The target is a bacterial transcriptional regulator of the TetR family.

Target sequence: MDPRERILSTAVRLFFAQGYAQTGINQLIDESGLARRTFYHHFESKEALGAAYLDFAAGQWLANLGAAFDGRRTARSAVTSLFEVLESFALETRFRGCGLLNMAAEFADAGSEMRARVQRYKDAQRKLLREKFRDLGAAPTYADQVHLLLEGAIAGASAHLDVWPLRTARTAALALLPEEESRR

Starting minibinder: ELLELYFRAFDAYKKGNPDELERLLEEMKKIIEEADKNGDSSDKKLANAVLYQIFFFKRYAKQARKARQ

Computed backbone of the complex, before any changes:
């Protein structure tokens, strides 16, 4: 395994499990199984490794959200698929929440480069949803509403250790779509 | 044991080997299930730590195999 990837995979596990602030550089070195010199050759600081973690986690997240739209021909079926993926995520990760938001909460300084990275990836998520829903004939305002419902629902599921916030958010997202046959 | 499987799964993902990745994920799932039933606190903490990546790797592997067809 490439040493850089071994370090990154160690960071991915530890930052998700125990948080960025609680993960010291010595633990990262020890659990990567690499010599200290080799570690610093690839990552000069915990902050550099944290940035690489955010880039990696965001990439996986955005790809996963995009894939929920694959083969869906209507906004209703896409929303249903999206929230099924989110429910599976919450259950299978045992309600640990969004790794990006969890890490952003650890950086109180608004000028932090790490917070700026989270902001850029949340903007990328919003743009992805706009593109996907536009291709299905939905307005950009609908995509923005789904973006907010998704963010609130993942946080709610984590706070309550339950999937009901995701199910409620799905119901709300479906209700915001125009009814095609019924007018009451 | 679980940790070494995690490193191998990460490597299989980076190399784009979805068949090997899926086999490794099934082995990890068994160990996690056993840790939930019989593991000590340390085993359970490690199991919880890898669940995030298992979720995304599993979805990647299925999609990558479909894309080959």
């Amino acid at each position: 395994m490439d040493p850089r990837e071994r370090i990154l995979s160690t960071a991915v596990r530890l930052f998700f499990a125990q948080g960025y602030a609680q993960t010291g550089i010595n633990q990262l070195i020890d659990e990567s199984g690499l010599a200290r010199r080799t570690f610093y050759h690839h990552f000069e600081s915990k902050e550099a490794l944290g940035a690489a973690y955010l880039d990696f986690a965001a990439g996986q997240w955005l790809a996963n959200l995009g894939a929920a739209f694959d083969g869906r021909r209507t906004a209703r079926s896409a929303v249903t698929s999206l929230f099924e993926v989110l429910e599976s995520f919450a259950l299978e990760t045992r309600f640990r929440g969004c790794g990006l938001l969890n890490m952003a909460a650890e950086f109180a300084d608004a000028g932090s480069e790490m917070r700026a990275r989270v902001q850029r990836y949340k903007d990328a998520q919003r743009k992805l949803l706009r593109e996907k829903f536009r291709d299905l004939g939905a307005a950009p305002t609908y995509a923005d509403q789904v973006h907010l419902l998704l963010e609130g629902a993942i946080a709610g599921a984590s706070a309550h250790l339950d999937v009901w916030p995701l199910r409620t958010a799905r119901t709300a997202a479906l209700a915001l779509l125009p009814e095609e046959e019924s007018r009451r | 044991e679980l940790l070494e499987l995690y490193f191998r799964a990460f490597d299989a993902y980076k190399k784009g080997n979805p068949d090997e990745l899926e086999r490794l994920l099934e082995e990890m799932k068994k160990i996690i299930e056993e840790a939930d039933k019989n593991g000590d606190s340390s085993d359970k903490k490690l199991a919880n730590a890898v669940l995030y990546q298992i979720f995304f790797f599993k979805r990647y592997a299925k999609q990558a195999r479909k894309a080959r067809q």

Every structure and change in binding described here is a computed prediction, not a measurement.

Assessed N48L; the mutant is predicted to fall far below the baseline, which is the starting design. Binder Asn48, in helix 3, hydrogen-bonds to Arg94 in a target loop. Leucine cannot make that bond, but the mutant has no reliable pose, so it is unclear whether the lost bond or the greasier side chain matters.

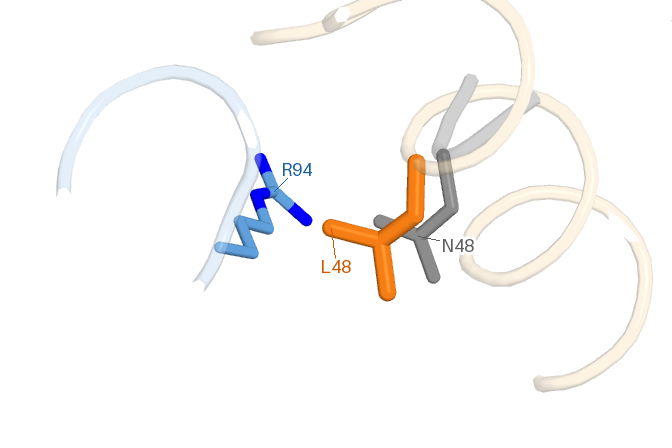
N48L overlaid on the baseline pose near target Arg94, with the old side chain gray, the new one orange and target residues blue. These views use one predicted model apiece and draw its polar contacts as dashes; a bond that most other predictions lack is treated as absent in the text.

Given Y6V/D11I/A49D, the model expects diminished binding. Binder Tyr6, in helix 1, lies against target Ser9 and Arg13 and hydrogen-bonds to the Ser9 backbone; the shorter valine makes no lasting contact. Binder Ile11 touches target Met1 as aspartate did, while position 49 trades packing on target Arg13 for a salt bridge to Arg96. Losing the tyrosine plausibly hurts, but the three swaps cannot be separated.

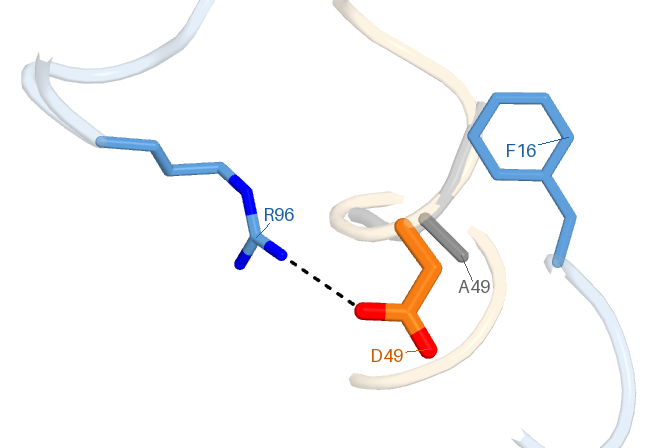
A49D with target Phe16 and Arg96, the old binder overlaid on the new pose.

For F57S, binding to the target is predicted to be much weaker than the baseline's. Binder Phe57 only grazes target Gln60, so its contacts do not explain why the mutant has no dependable pose. The ring may support the binder's own fold.

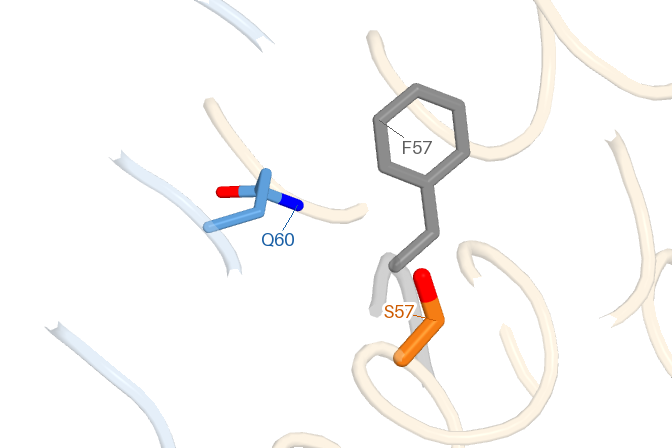
F57S beside target Gln60.

The thing to know about F55L is that it greatly weakens the predicted interaction. Binder Phe55, in helix 3, rests on target Ser88, Phe89 and Glu92, and with leucine the model finds no convincing placement. Hydrophobicity alone seems insufficient here; the patch may need a broad, flat ring.

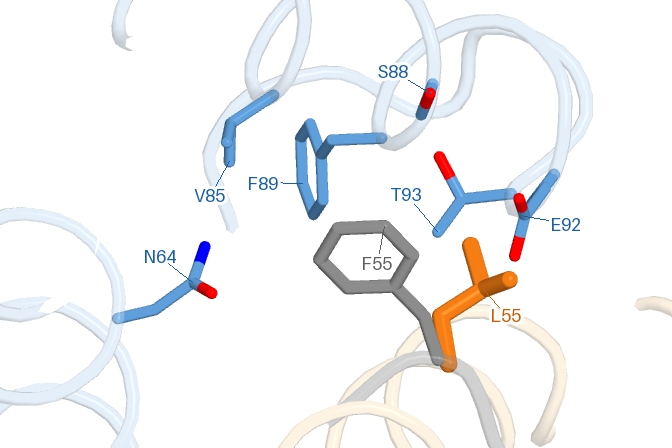
F55L overlaid on the baseline pose, with target Ser88, Phe89, Glu92 and their neighbors.

Assessed L46F; the mutant underperforms the baseline in the model. Binder Leu46 packs against target Arg13, and phenylalanine reaches Val12 as well. Binder Tyr52 also gains hydrogen bonds to the backbone of target Arg96 and Gly97. These added contacts do not account for the decline.

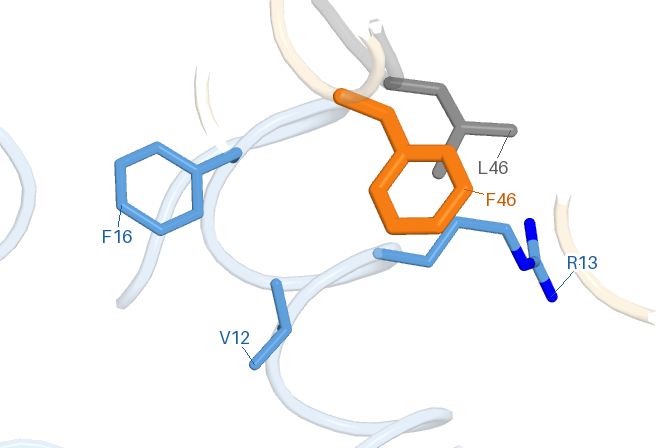
L46F with target Val12, Arg13 and Phe16, the old binder overlaid on the new pose.

With L3E, binding is expected to improve. Binder Leu3, in helix 1, packs against target Arg13, whereas glutamate forms a salt bridge with it. That pairing probably outweighs the like charge of nearby target Glu31. Binder Tyr13 also gains packing and a hydrogen bond with target Gln60. L3E becomes the baseline.

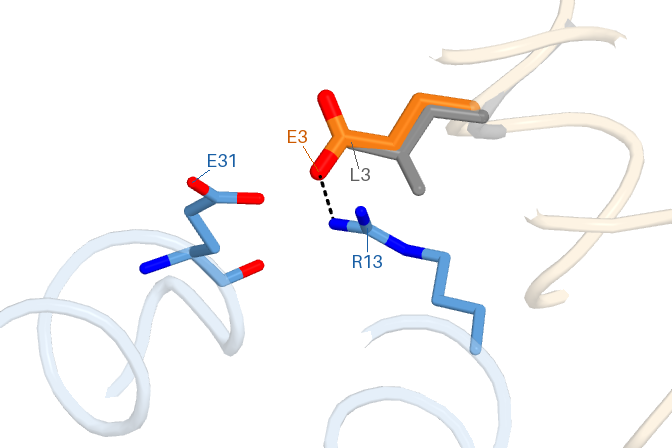
L3E with target Arg13 and Glu31.

The F10L/N48Q/V50T mutant is predicted to bind far less strongly than the baseline. Binder Phe10 covers target Met1, Leu8, Ser9 and Phe56, and leucine keeps only Met1. Binder positions 48 and 50 merely brush the target before and after, and binder Tyr13 loses its contacts with target Phe56 and Gln60. The underfilled patch at position 10 is the likeliest cause, though no swap is isolated.

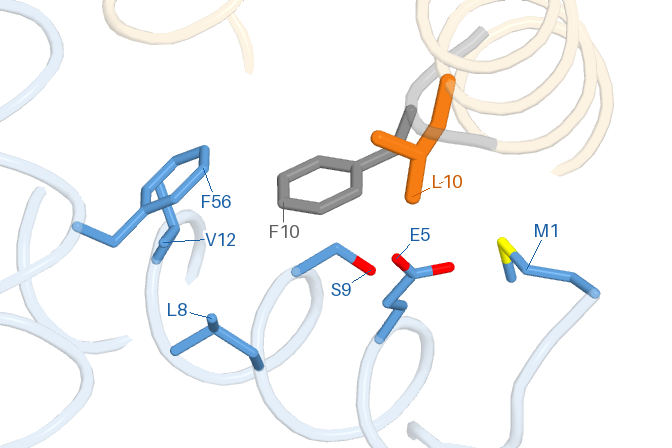
F10L among target Met1, Glu5, Leu8, Ser9, Val12 and Phe56.

Y6F weakens the modelled interaction. The binder's ring still lies on target Ser9 and Arg13 and now touches Val12, but without the hydroxyl it cannot bond to the Ser9 backbone. Binder Tyr13 also lets go of target Gln60. Valine lacks that hydroxyl too, so both results suggest that the bond helps seat helix 1.

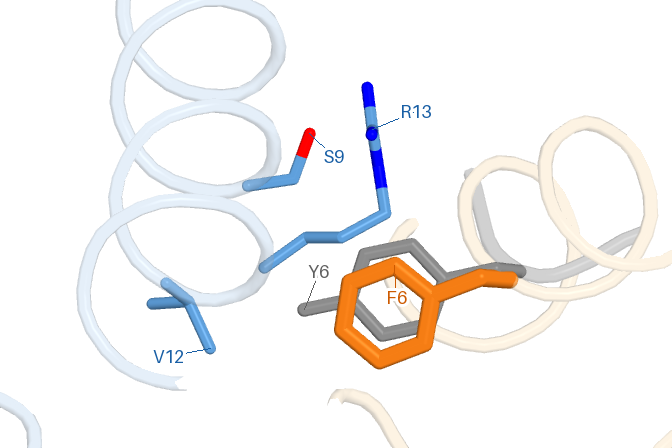
Y6F with target Ser9, Val12 and Arg13.

Assessed A49V; the computed result is far poorer than the baseline's. Binder Ala49 sits against target Arg13. Valine adds contact with target Ala17, while binder Phe10 loses target Met1 and binder Tyr13 loses target Gln60. A branched side chain may be too bulky here, nudging the binder out of position.

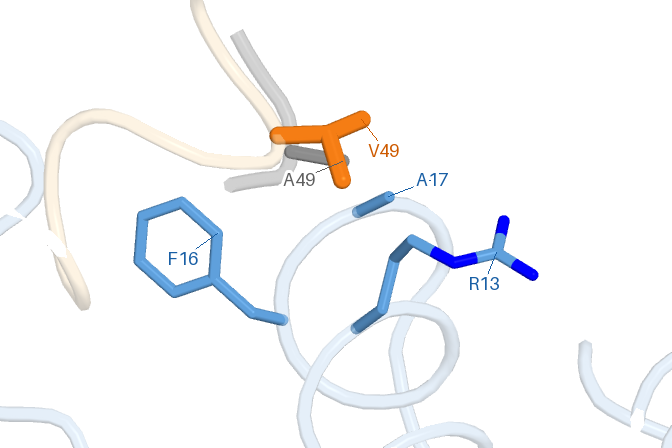
A49V with target Arg13, Phe16 and Ala17.

Given A49S, the model expects improved binding. Serine keeps alanine's packing on target Arg13 and adds a hydrogen bond to it, although a few contacts lapse elsewhere, including binder Phe10 with target Leu8. The site appears to suit a polar group on a side chain smaller than valine or aspartate. The baseline is now L3E/A49S.

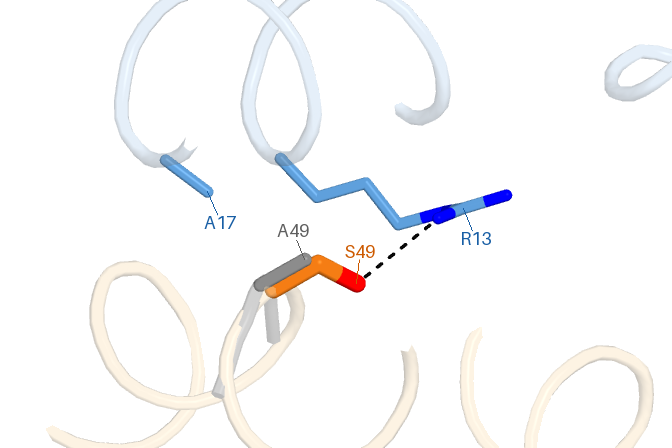
A49S with target Arg13 and Ala17.

For E4L/Y13S/Q53K, predicted binding is weaker than the baseline's. Binder Glu4 only skims target Arg6, and leucine holds no contact. Binder Lys53 retains glutamine's packing on target Val12 and Phe56 and its hydrogen bond to Gln60. The clearest loss is binder Tyr13, whose packing and bond with target Gln60 vanish with serine, though the other swaps may contribute.

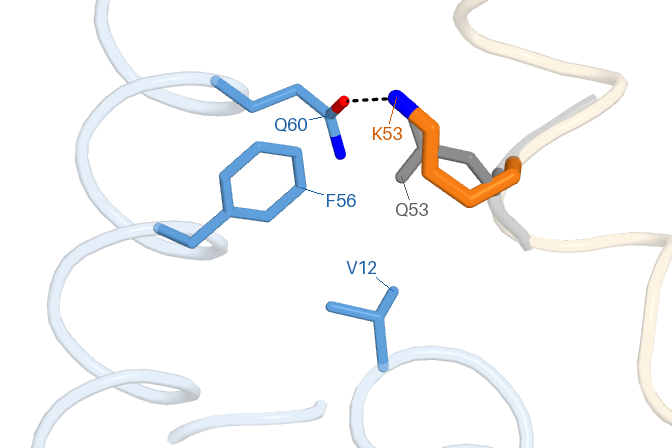
Q53K with target Val12, Phe56 and Gln60.

R59M leaves the predicted interaction about where it is. Binder Arg59 lies along target Asn64 and Val85 and hydrogen-bonds to Asn64. Methionine keeps the packing, binder Gln63 picks up a bond to target Asn64, and binder Lys58 loses its salt bridge to target Glu92. A long side chain seems to matter more here than charge. The baseline keeps arginine.

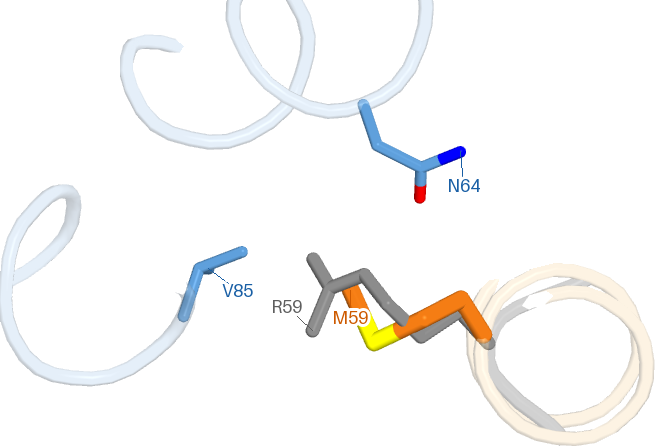
R59M with target Asn64 and Val85.

Assessed F55K; the mutant is predicted to fare far worse than the baseline. Lysine might in principle pair with target Glu92, but no trustworthy pose emerges. Like leucine, it removes the binder's ring from target Ser88, Phe89 and Glu92, which supports the need for an aromatic residue.

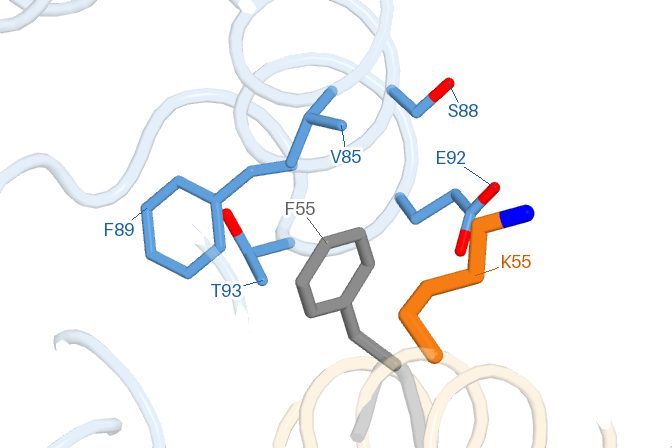
F55K overlaid on the baseline pose, with target Val85, Ser88, Phe89, Glu92 and Thr93.

With K58R, the model expects essentially unaltered binding. Lysine and arginine at this helix 3 position both form a salt bridge with target Glu92, so either positive group appears to serve. The baseline keeps lysine.

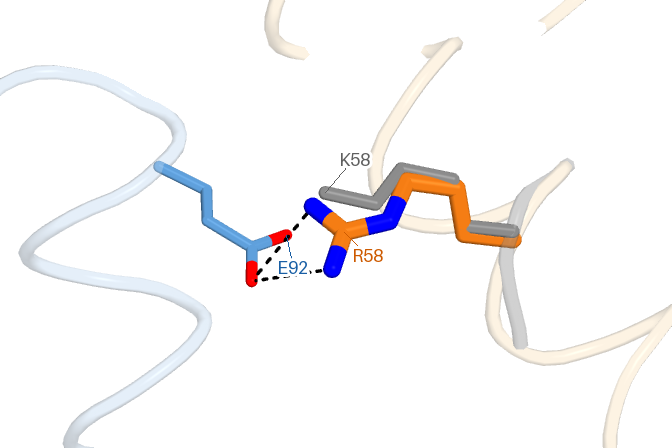
K58R with target Glu92.

The F10Y/N48A/Y52F mutant is predicted to bind about as strongly as the baseline. Binder Tyr10 keeps the ring's packing and adds a hydrogen bond to target Glu5. Binder Phe52 holds tyrosine's contacts with target Val12, Phe16 and Phe89 and adds Ala57. Binder Ala48, like the asparagine in this baseline, hardly meets target Arg94. Unless gains mask losses, neither that asparagine nor the hydroxyl at 52 is essential. None of these swaps is kept.

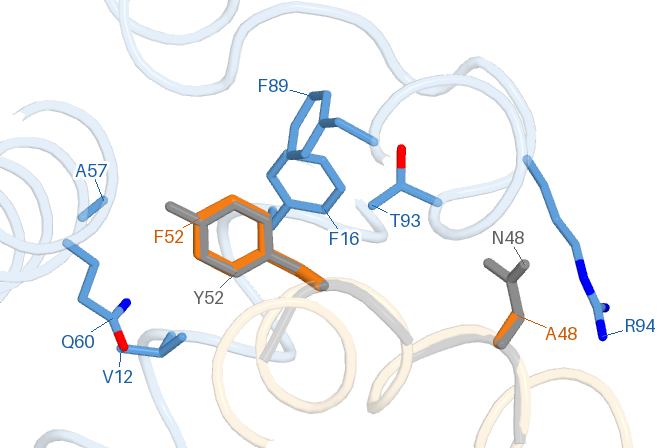
Y52F and N48A, with target residues including Val12, Phe16, Phe89 and Arg94.

The thing to know about F10W/Q53P/F56V is that it strengthens the modelled interaction. Binder Trp10 keeps target Met1, Ser9 and Phe56, extends to Leu8 and Val12, and hydrogen-bonds to Glu5. Binder Pro53 gives up glutamine's contacts with target Val12, Phe56 and Gln60 and rests on Arg13. At binder position 56, phenylalanine spans target Gln60, Trp61, Asn64 and Phe89, whereas valine touches target Phe56 and Gln60. The two smaller residues may make room for the larger ring, but credit belongs to the set, and all three are carried forward.

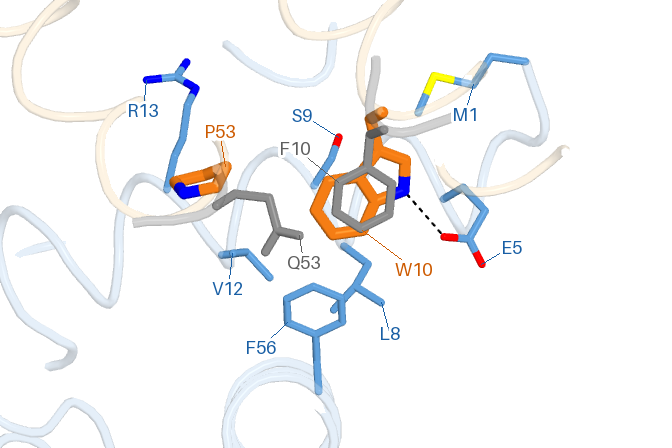
F10W and Q53P, with target Met1, Glu5, Leu8, Ser9, Val12, Arg13 and Phe56.

The best design is L3E/F10W/A49S/Q53P/F56V, predicted to be far better than the start and modelled with a confident interface.

Final sequence: ELEELYFRAWDAYKKGNPDELERLLEEMKKIIEEADKNGDSSDKKLANSVLYPIFVFKRYAKQARKARQ

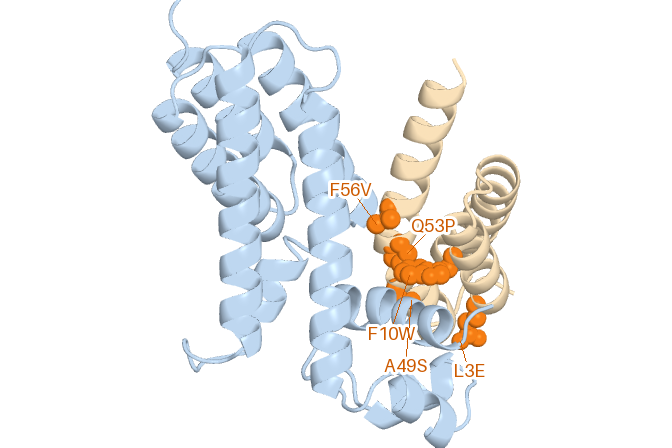
The final complex, with the target pale blue, the binder pale orange and side chains that differ from the start as orange spheres.

The predictions favor a binder that presents aromatic rings from helices 1 and 3. Binder position 55 needs phenylalanine against target Ser88, Phe89 and Glu92, and position 6 prefers tyrosine, bonded to the target's Ser9 backbone. On evidence from combined swaps, binder position 10 suits a large ring over target Met1, Leu8 and Phe56, with tryptophan doing best alongside binder Pro53 and Val56. Likewise, binder Tyr13 appears useful at target Gln60, and either tyrosine or phenylalanine at 52 can cover target Val12, Phe16 and Phe89.

Around target Arg13, the predictions favor polar partners: a small serine at binder position 49 and glutamate at 3, although the glutamate's salt bridge is absent from the final model. Binder position 58 accepts lysine or arginine, and 59 arginine or methionine. They disfavor removing the binder's rings at 55 or 57, adding bulk at 46 or 49, and placing leucine at 48, and extra contacts alone do not signal better predicted binding.